The target is bacterial cyanophycinase.

Target sequence: MSPGLAMIPDVIVDQHFAERGRLGRLLGAVAHNPKSLGIGIDEDTAVLVEPNRQLEVFGSGAVYIIDGREVTASNITDARPDQTLSMFGVTLHVLSAGDRFDLGTHTPMRGGIRT

Starting minibinder sequence: DSAILTVEAELPSEDEVDLPLQIEIKAKSPEEARREALRLKRRNIASVKASGIKKVRVPAMVVVFSPSSN

Predicted starting complex, target first:
Amino acid sequence: MSPGLAMIPDVIVDQHFAERGRLGRLLGAVAHNPKSLGIGIDEDTAVLVEPNRQLEVFGSGAVYIIDGREVTASNITDARPDQTLSMFGVTLHVLSAGDRFDLGTHTPMRGGIRT
Amino acid sequence: DSAILTVEAELPSEDEVDLPLQIEIKAKSPEEARREALRLKRRNIASVKASGIKKVRVPAMVVVFSPSSN
Repeated sequence: MSPGLAMIPDVIVDQHFAERGRLGRLLGAVAHNPKSLGIGIDEDTAVLVEPNRQLEVFGSGAVYIIDGREVTASNITDARPDQTLSMFGVTLHVLSAGDRFDLGTHTPMRGGIRT
Repeated sequence: DSAILTVEAELPSEDEVDLPLQIEIKAKSPEEARREALRLKRRNIASVKASGIKKVRVPAMVVVFSPSSN
């Protein structure tokens, strides 16, 4: 196995998302890096990322995209490790198979898969 | 066509070591890349089941499509 580098800059990815209740930790990661997009991916679910920085969801579950660009307040800079996170103005997108997202514009798109 | 497996670093978790999260796939089209990703997933699951494990968590994947060139 070669050392892996981040193939998708400015993105924080978390797997088995709904199954492990990982929303809180992904929100915390986005709060630390608000310009980075948080992407939570369920079991048996995948995103296919194209060179134009668009992704498409495939698989049986959902993909959760957490966008912190419009956050108006958080306690992340003052929080202790055991302190509950607060964040105001987080945008959440929930995508299913065939839905797409533009990583550059942070824009969801309806899937074009009408087999 | 070839697949290049890339592992992106994540926060430590006892649950995250089973299969690679991120896969780079060189293919002629996004559709071919998706098919190859599914093939690799099935092969990995089959290999784990052949080792005697009866329950397999199916991985989440990030598939990075790279168009092949000749």

All structures and effects on binding here are a prediction model's informed guesses, not measurements.

## Round 1

Binder Ala33 grazes target Leu48, while binder Val56 makes no lasting contact. Do Ala33Leu and Val56Ile improve complementarity at the interface?

Result: No, predicted binding worsens greatly. No reliable bound arrangement emerges, so the cause is unclear, and the starting design remains the current lead.

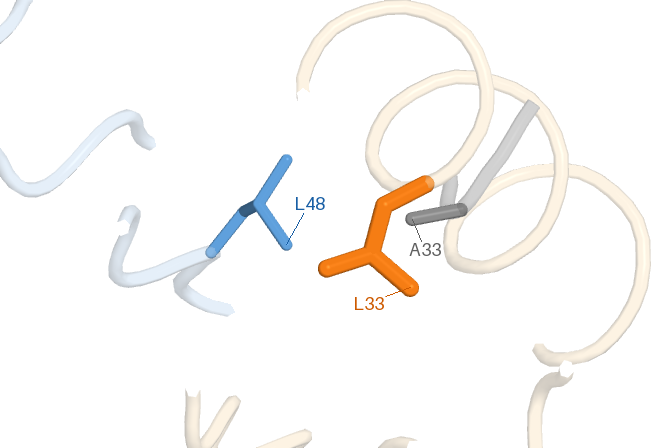
Ala33Leu beside target Leu48, with the old side chain gray, the new one orange and target residues blue. Throughout, dashed lines are the polar contacts of just the one model drawn; the text goes by what most predictions agree on, which may be fewer bonds.

## Round 2

Next to Ala33 in the binder's helix, Arg34 forms a salt bridge with target Glu56 and rests against Phe58. Will Ala33Gly and Arg34His let the binder engage more strongly?

Result: No, much less strongly, the model predicts. Placement becomes uncertain; glycine may loosen the helix, and histidine may not sustain the bridge.

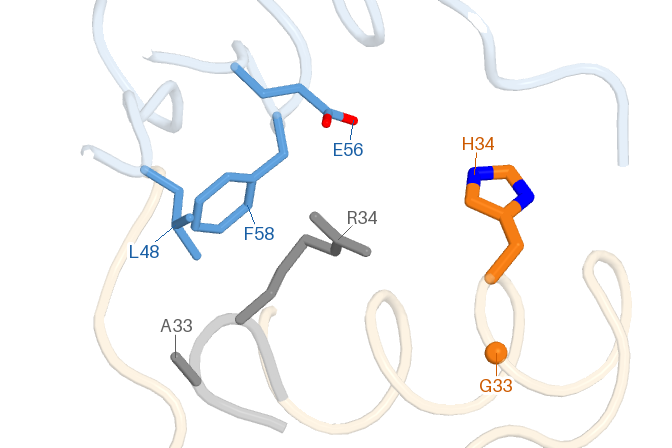
Arg34His and Ala33Gly with target Leu48, Glu56 and Phe58.

## Round 3

In a binder loop, Asp15 has no stable partner, while Glu16 pairs with target Arg22. Do Asp15Ile and Glu16Tyr, together with Arg34Val, give tighter, looser or the same binding?

Result: Looser, by prediction, with no dependable complex. Removing the charges behind both the Glu16 and Arg34 salt bridges may contribute.

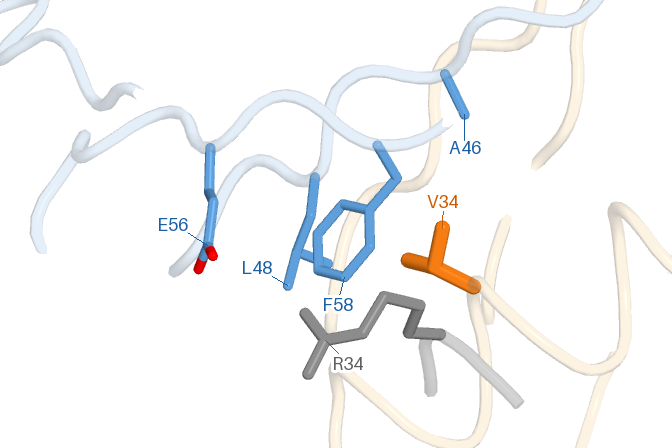
Arg34Val with target Ala46, Leu48, Glu56 and Phe58.

## Round 4

Binder Val58 hydrogen-bonds through its backbone to target His16, Glu43 and Asp44. Binder Phe65 pairs backbones with target Val49 and covers Leu48, Glu50 and Pro51. Do Val58Ile and Phe65Ile weaken binding?

Result: Yes, they are predicted to. The binder's position is unresolved; isoleucine may be a poor substitute for the broad ring, though neither replacement is tested alone.

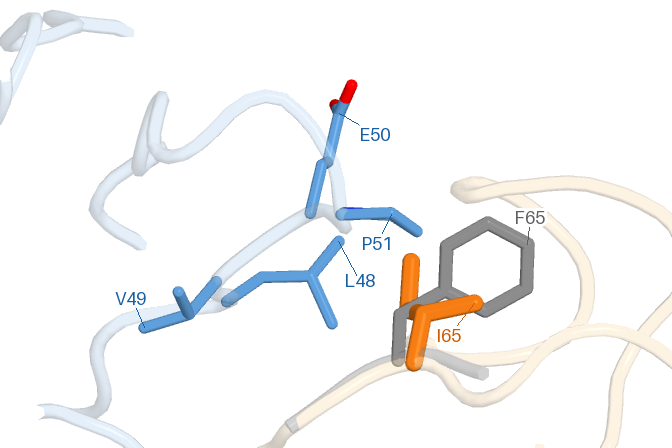
Phe65Ile with target Leu48, Val49, Glu50 and Pro51.

## Round 5

Binder loop residue Pro59 only brushes target His16, Asp44 and Thr45. Does the Pro59Ala variant outperform the current lead at binding?

Result: No, it underperforms in the model and docks unconvincingly. Proline's rigidity may shape the loop leading into the binding strand.

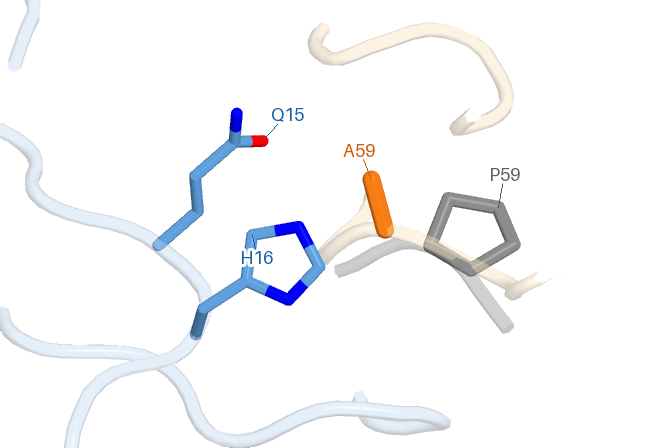
Pro59Ala with target Gln15 and His16.

## Round 6

Binder Ala33 and Phe65 both border target Leu48, the alanine only lightly. Do Ala33Ile and Phe65Met improve complementarity?

Result: No, computed binding worsens sharply, leaving no trustworthy contacts. A branched residue in the helix or loss of the ring could be responsible.

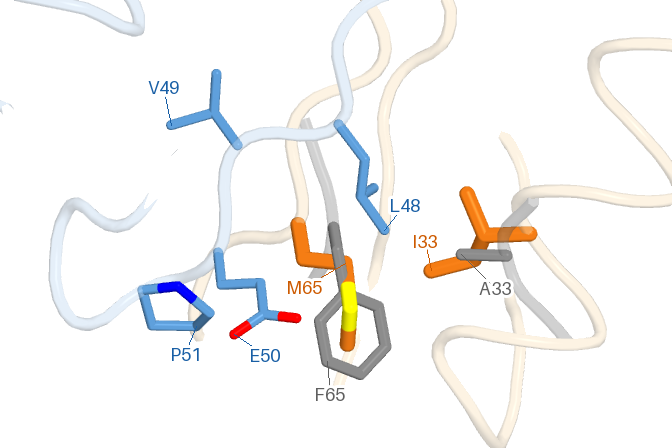
Phe65Met and Ala33Ile with target Leu48, Glu50 and Pro51.

## Round 7

Asp18, on the binder's second strand, has no persistent contact, while loop residue Val58 lies against target Asp44. Will Asp18Glu and Val58Pro let the binder engage more strongly?

Result: Yes, more strongly in the prediction, and both replacements carry forward. The binder shifts, and Glu18 meets target His16 and forms salt bridges with Arg20 and Arg22. Pro58 keeps the backbone bond to target Asp44 but not those to His16 and Glu43. Binder Pro20 and Leu21 now reach target Gln15. Glutamate's extra length and proline's stiffness could each help.

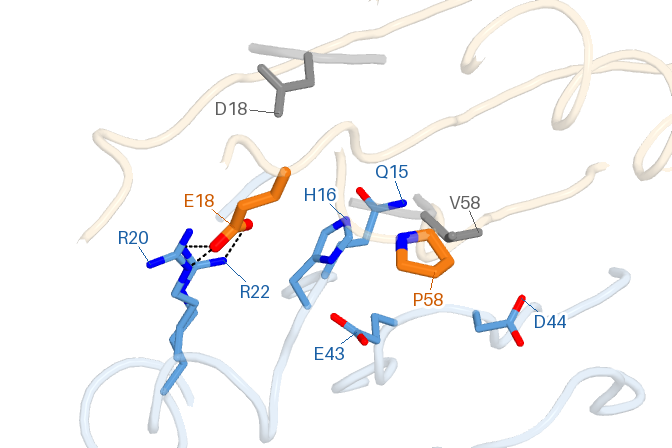
Val58Pro and Asp18Glu with target His16, Arg20, Arg22 and Asp44.

## Round 8

Binder Glu10 now pairs with target Arg22, binder Gln22 hydrogen-bonds to target Gln15, and binder Ala33 still skims target Leu48. What is the verdict on Glu10Asp, Gln22Ile and Ala33Gln: tighter, looser or the same?

Result: Far looser, as modelled, with no settled placement. Aspartate may fall short of the arginine, and isoleucine's side chain cannot hydrogen-bond.

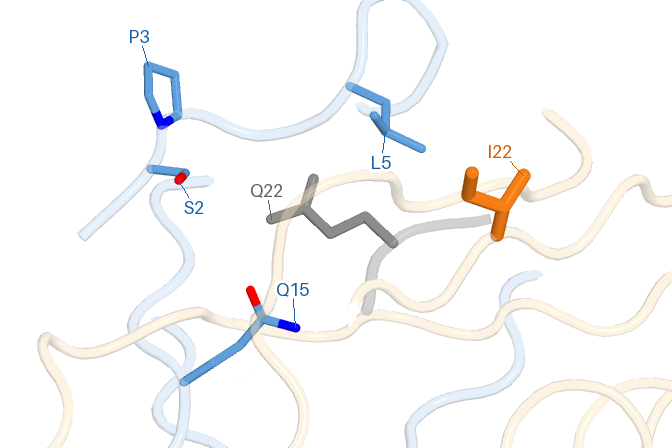
Gln22Ile with target Ser2, Pro3, Leu5 and Gln15.

## Round 9

Binder Glu8 scarcely reaches target Met1 and Ser2. Val63, on the binder's third strand, pairs backbones with target Val47 and Val49 and touches Leu48. Do Glu8Thr and Val63Leu weaken binding?

Result: Yes, the predicted loss is large. The complex is poorly defined, possibly because leucine favors strand geometry less than valine does.

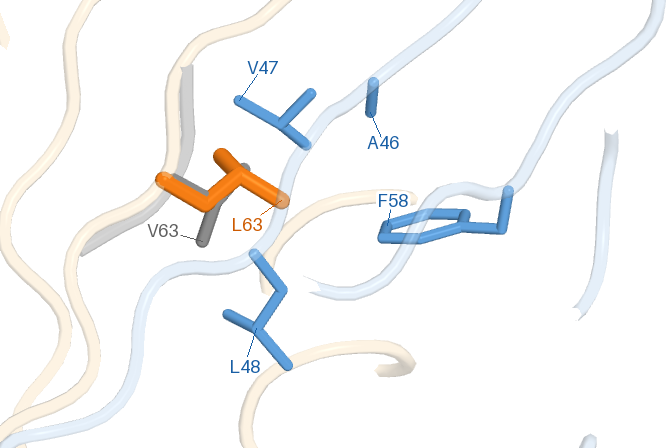
Val63Leu with target Ala46, Val47, Leu48 and Phe58.

## Round 10

Binder Ala60 nestles among target Gln15, His16 and Ile41, and binder Val64 touches target Met7. Does the variant with Ala60Ile and Val64Ile outperform the current lead?

Result: No, it is expected to underperform badly. No credible arrangement appears, and position 60 may lack room for isoleucine.

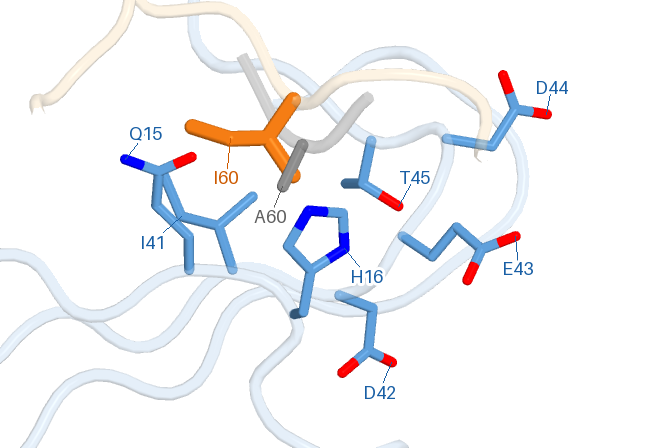
Ala60Ile with target Gln15, His16 and Ile41.

## Round 11

Binder Glu18 pairs with target Arg20 and Arg22. Binder Leu11 lacks a regular partner, and Pro30 grazes target Leu48 and Glu50. Do Leu11Phe, Glu18Lys and Pro30Asn improve complementarity?

Result: No, modelled binding worsens severely. The new contacts are uncertain, but the arginines probably repel lysine.

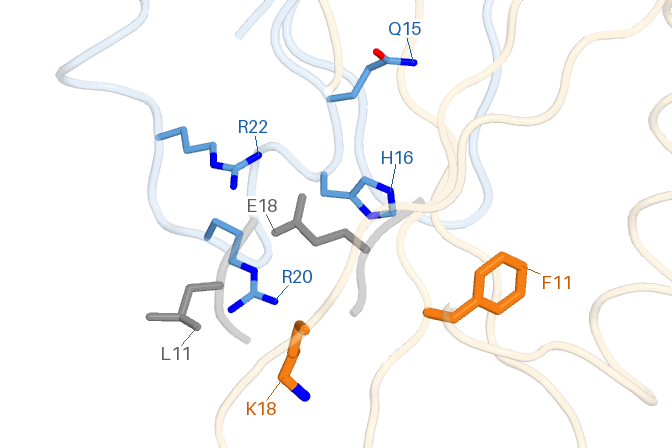
Glu18Lys and Leu11Phe with target His16, Arg20 and Arg22.

## Round 12

Binder Glu18 still faces those arginines, and Ala33 sits near target Leu48. Will Glu18Arg and Ala33Val let the binder engage more strongly?

Result: No, far less strongly by prediction, without reliable docking. Charge repulsion again fits, although every variant altering Ala33 also fares poorly, always alongside other replacements.

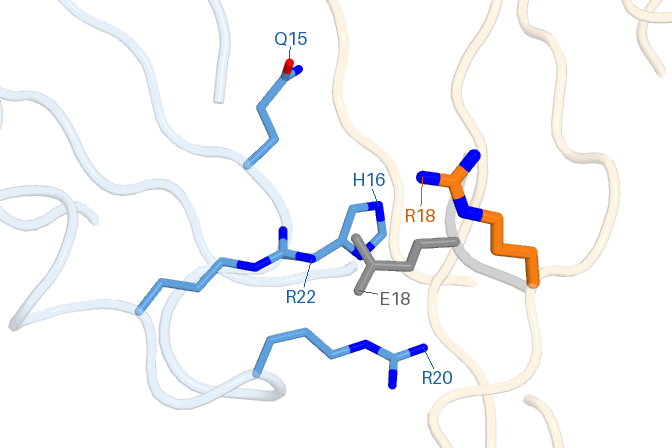
Glu18Arg with target His16, Arg20 and Arg22.

## Round 13

Pro20, on the binder's second strand, leans on target Gln15 and His16. Does Pro20Ser give tighter, looser or the same binding?

Result: Tighter, the model predicts, and this becomes the current lead. Ser20 retains only the Gln15 contact, while binder Leu19 gains a backbone hydrogen bond to target His16. Binder Ala60 loses touch with target His16 and Ile41. Removing proline may let the strand align better.

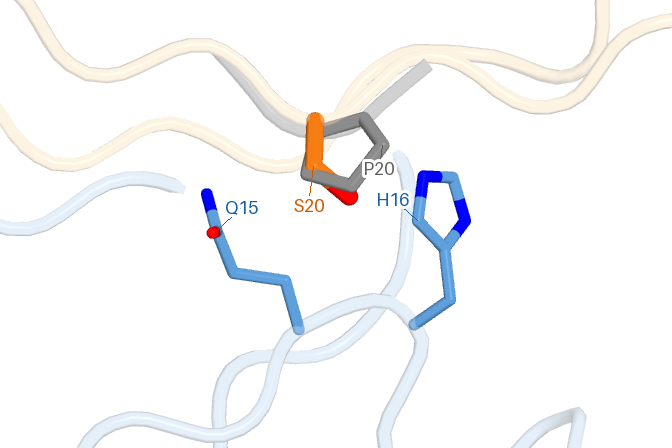
Pro20Ser with target Gln15 and His16.

## Round 14

Binder Val63 rests against target Leu48, between its backbone bonds to Val47 and Val49. Does Val63Phe weaken binding?

Result: Yes, predicted binding drops. The ring adds contacts with target Ala46 and Phe58, but binder Met61 loses target Phe58, and binder Pro58 loses its backbone bond to target Asp44. The bulk may displace useful interactions, which would also fit the earlier leucine variant.

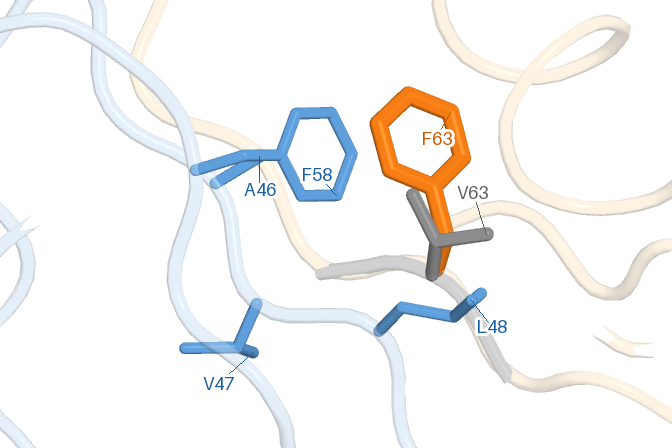
Val63Phe with target Ala46, Val47, Leu48 and Phe58.

## Round 15

Lys41, in the binder's helix, forms a salt bridge with target Asp44. Does the Lys41Trp variant outperform the current lead?

Result: No, its computed binding is much poorer. Tryptophan hardly meets Asp44, and the backbone bond from binder Pro58 to that residue disappears too. The charge pair probably anchors this end of the interface.

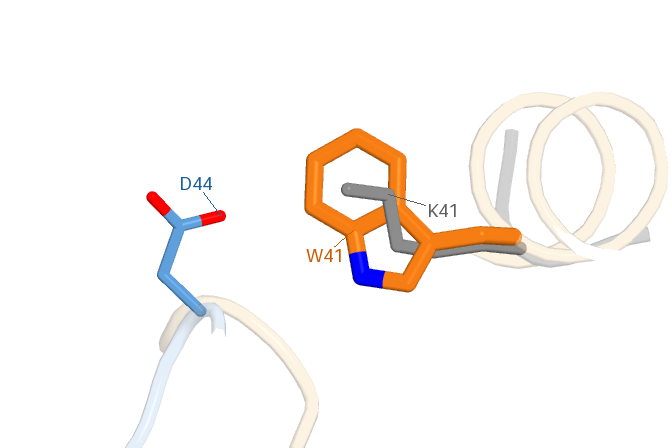
Lys41Trp with target Asp44.

## Round 16

Binder Glu24 lies against target Met7, and binder Arg34 against target Phe58. Do Glu24Ser and Arg34Gly improve complementarity?

Result: No, predicted binding worsens. Ser24 just brushes Met7, and Gly34 holds no contact. Binder Leu38 and Lys41 also lose target Phe58 and Asp44, respectively, suggesting that the helix sits less securely.

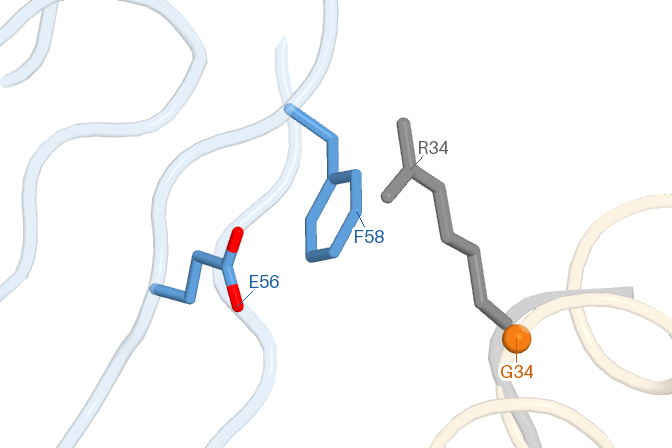
Arg34Gly with target Glu56 and Phe58.

## Round 17

Binder Arg57 forms a salt bridge with target Glu43, binder Ala60 contacts target Gln15, and binder Phe65 covers target Glu50 and Pro51. Will Arg57His, Ala60Ser and Phe65Tyr let the binder engage more strongly?

Result: Yes, more strongly as modelled, and all three join the current lead. His57 hydrogen-bonds to Glu43, and Tyr65 preserves the ring's contacts. Ser60 touches target His16 and adds hydrogen bonds to the backbone of Ile41 and Asp42. A small hydroxyl plausibly suits this recess, but its contribution is not isolated.

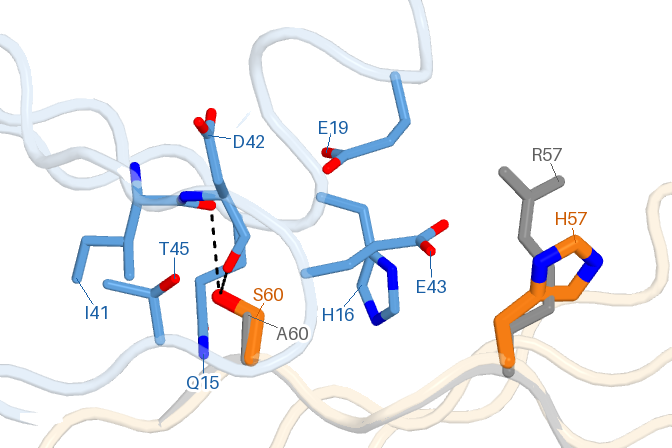
Ala60Ser and Arg57His with target Gln15, His16, Ile41, Asp42 and Glu43.

## Round 18

Binder Met61 pairs backbones with target Thr45 and Val47, its side chain meeting target Ala46 and Phe58. What is the verdict on Met61His: tighter, looser or the same?

Result: Much looser, by prediction. The backbone bonds survive, but the Phe58 contact goes, as does the hydrogen bond from binder His57 to target Glu43. Flexible, nonpolar methionine probably suits this patch better.

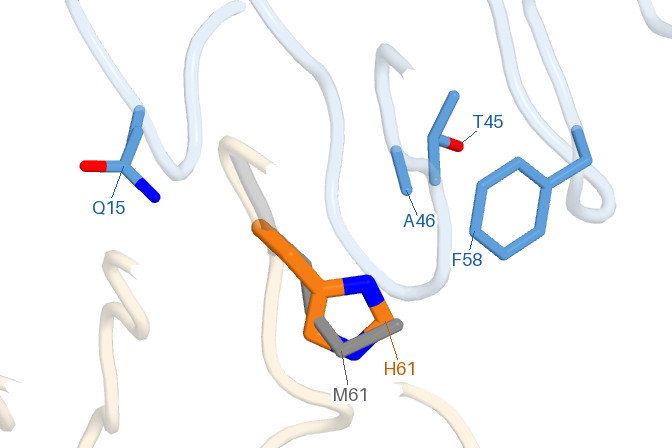
Met61His with target Thr45, Ala46 and Phe58.

## What the predictions favor

The best design comes from round 17 and is predicted to bind far better than the start. It carries Asp18Glu, Pro20Ser, Arg57His, Val58Pro, Ala60Ser and Phe65Tyr.

Final sequence: DSAILTVEAELPSEDEVELSLQIEIKAKSPEEARREALRLKRRNIASVKASGIKKVHPPSMVVVYSPSSN

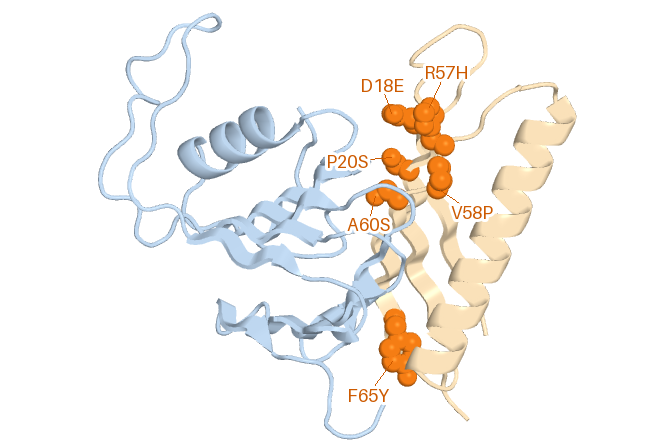
The final complex, with the target pale blue, the binder pale orange and side chains that differ from the start as orange spheres.

The predictions favor a binder strand whose positions 61, 63 and 65 pair with the backbone of target Thr45, Val47 and Val49. Its preferred side chains are small serine at 60, nonpolar methionine at 61, compact valine at 63 and an aromatic ring at 65, with prolines at 58 and 59 leading in.

Around that strand, they favor matched charges: binder Glu10 and Glu18 toward the target's Arg20 and Arg22 patch, binder Lys41 toward target Asp44, and binder Arg34 toward target Glu56 and neighboring Phe58. Serine is preferred over proline at binder position 20.

Single replacements argue against alanine at 59, tryptophan at 41, histidine at 61 and phenylalanine at 63. Combined replacements suggest, less firmly, avoiding positive charge at 18, bulk at 60 and changes to Ala33 or Arg34.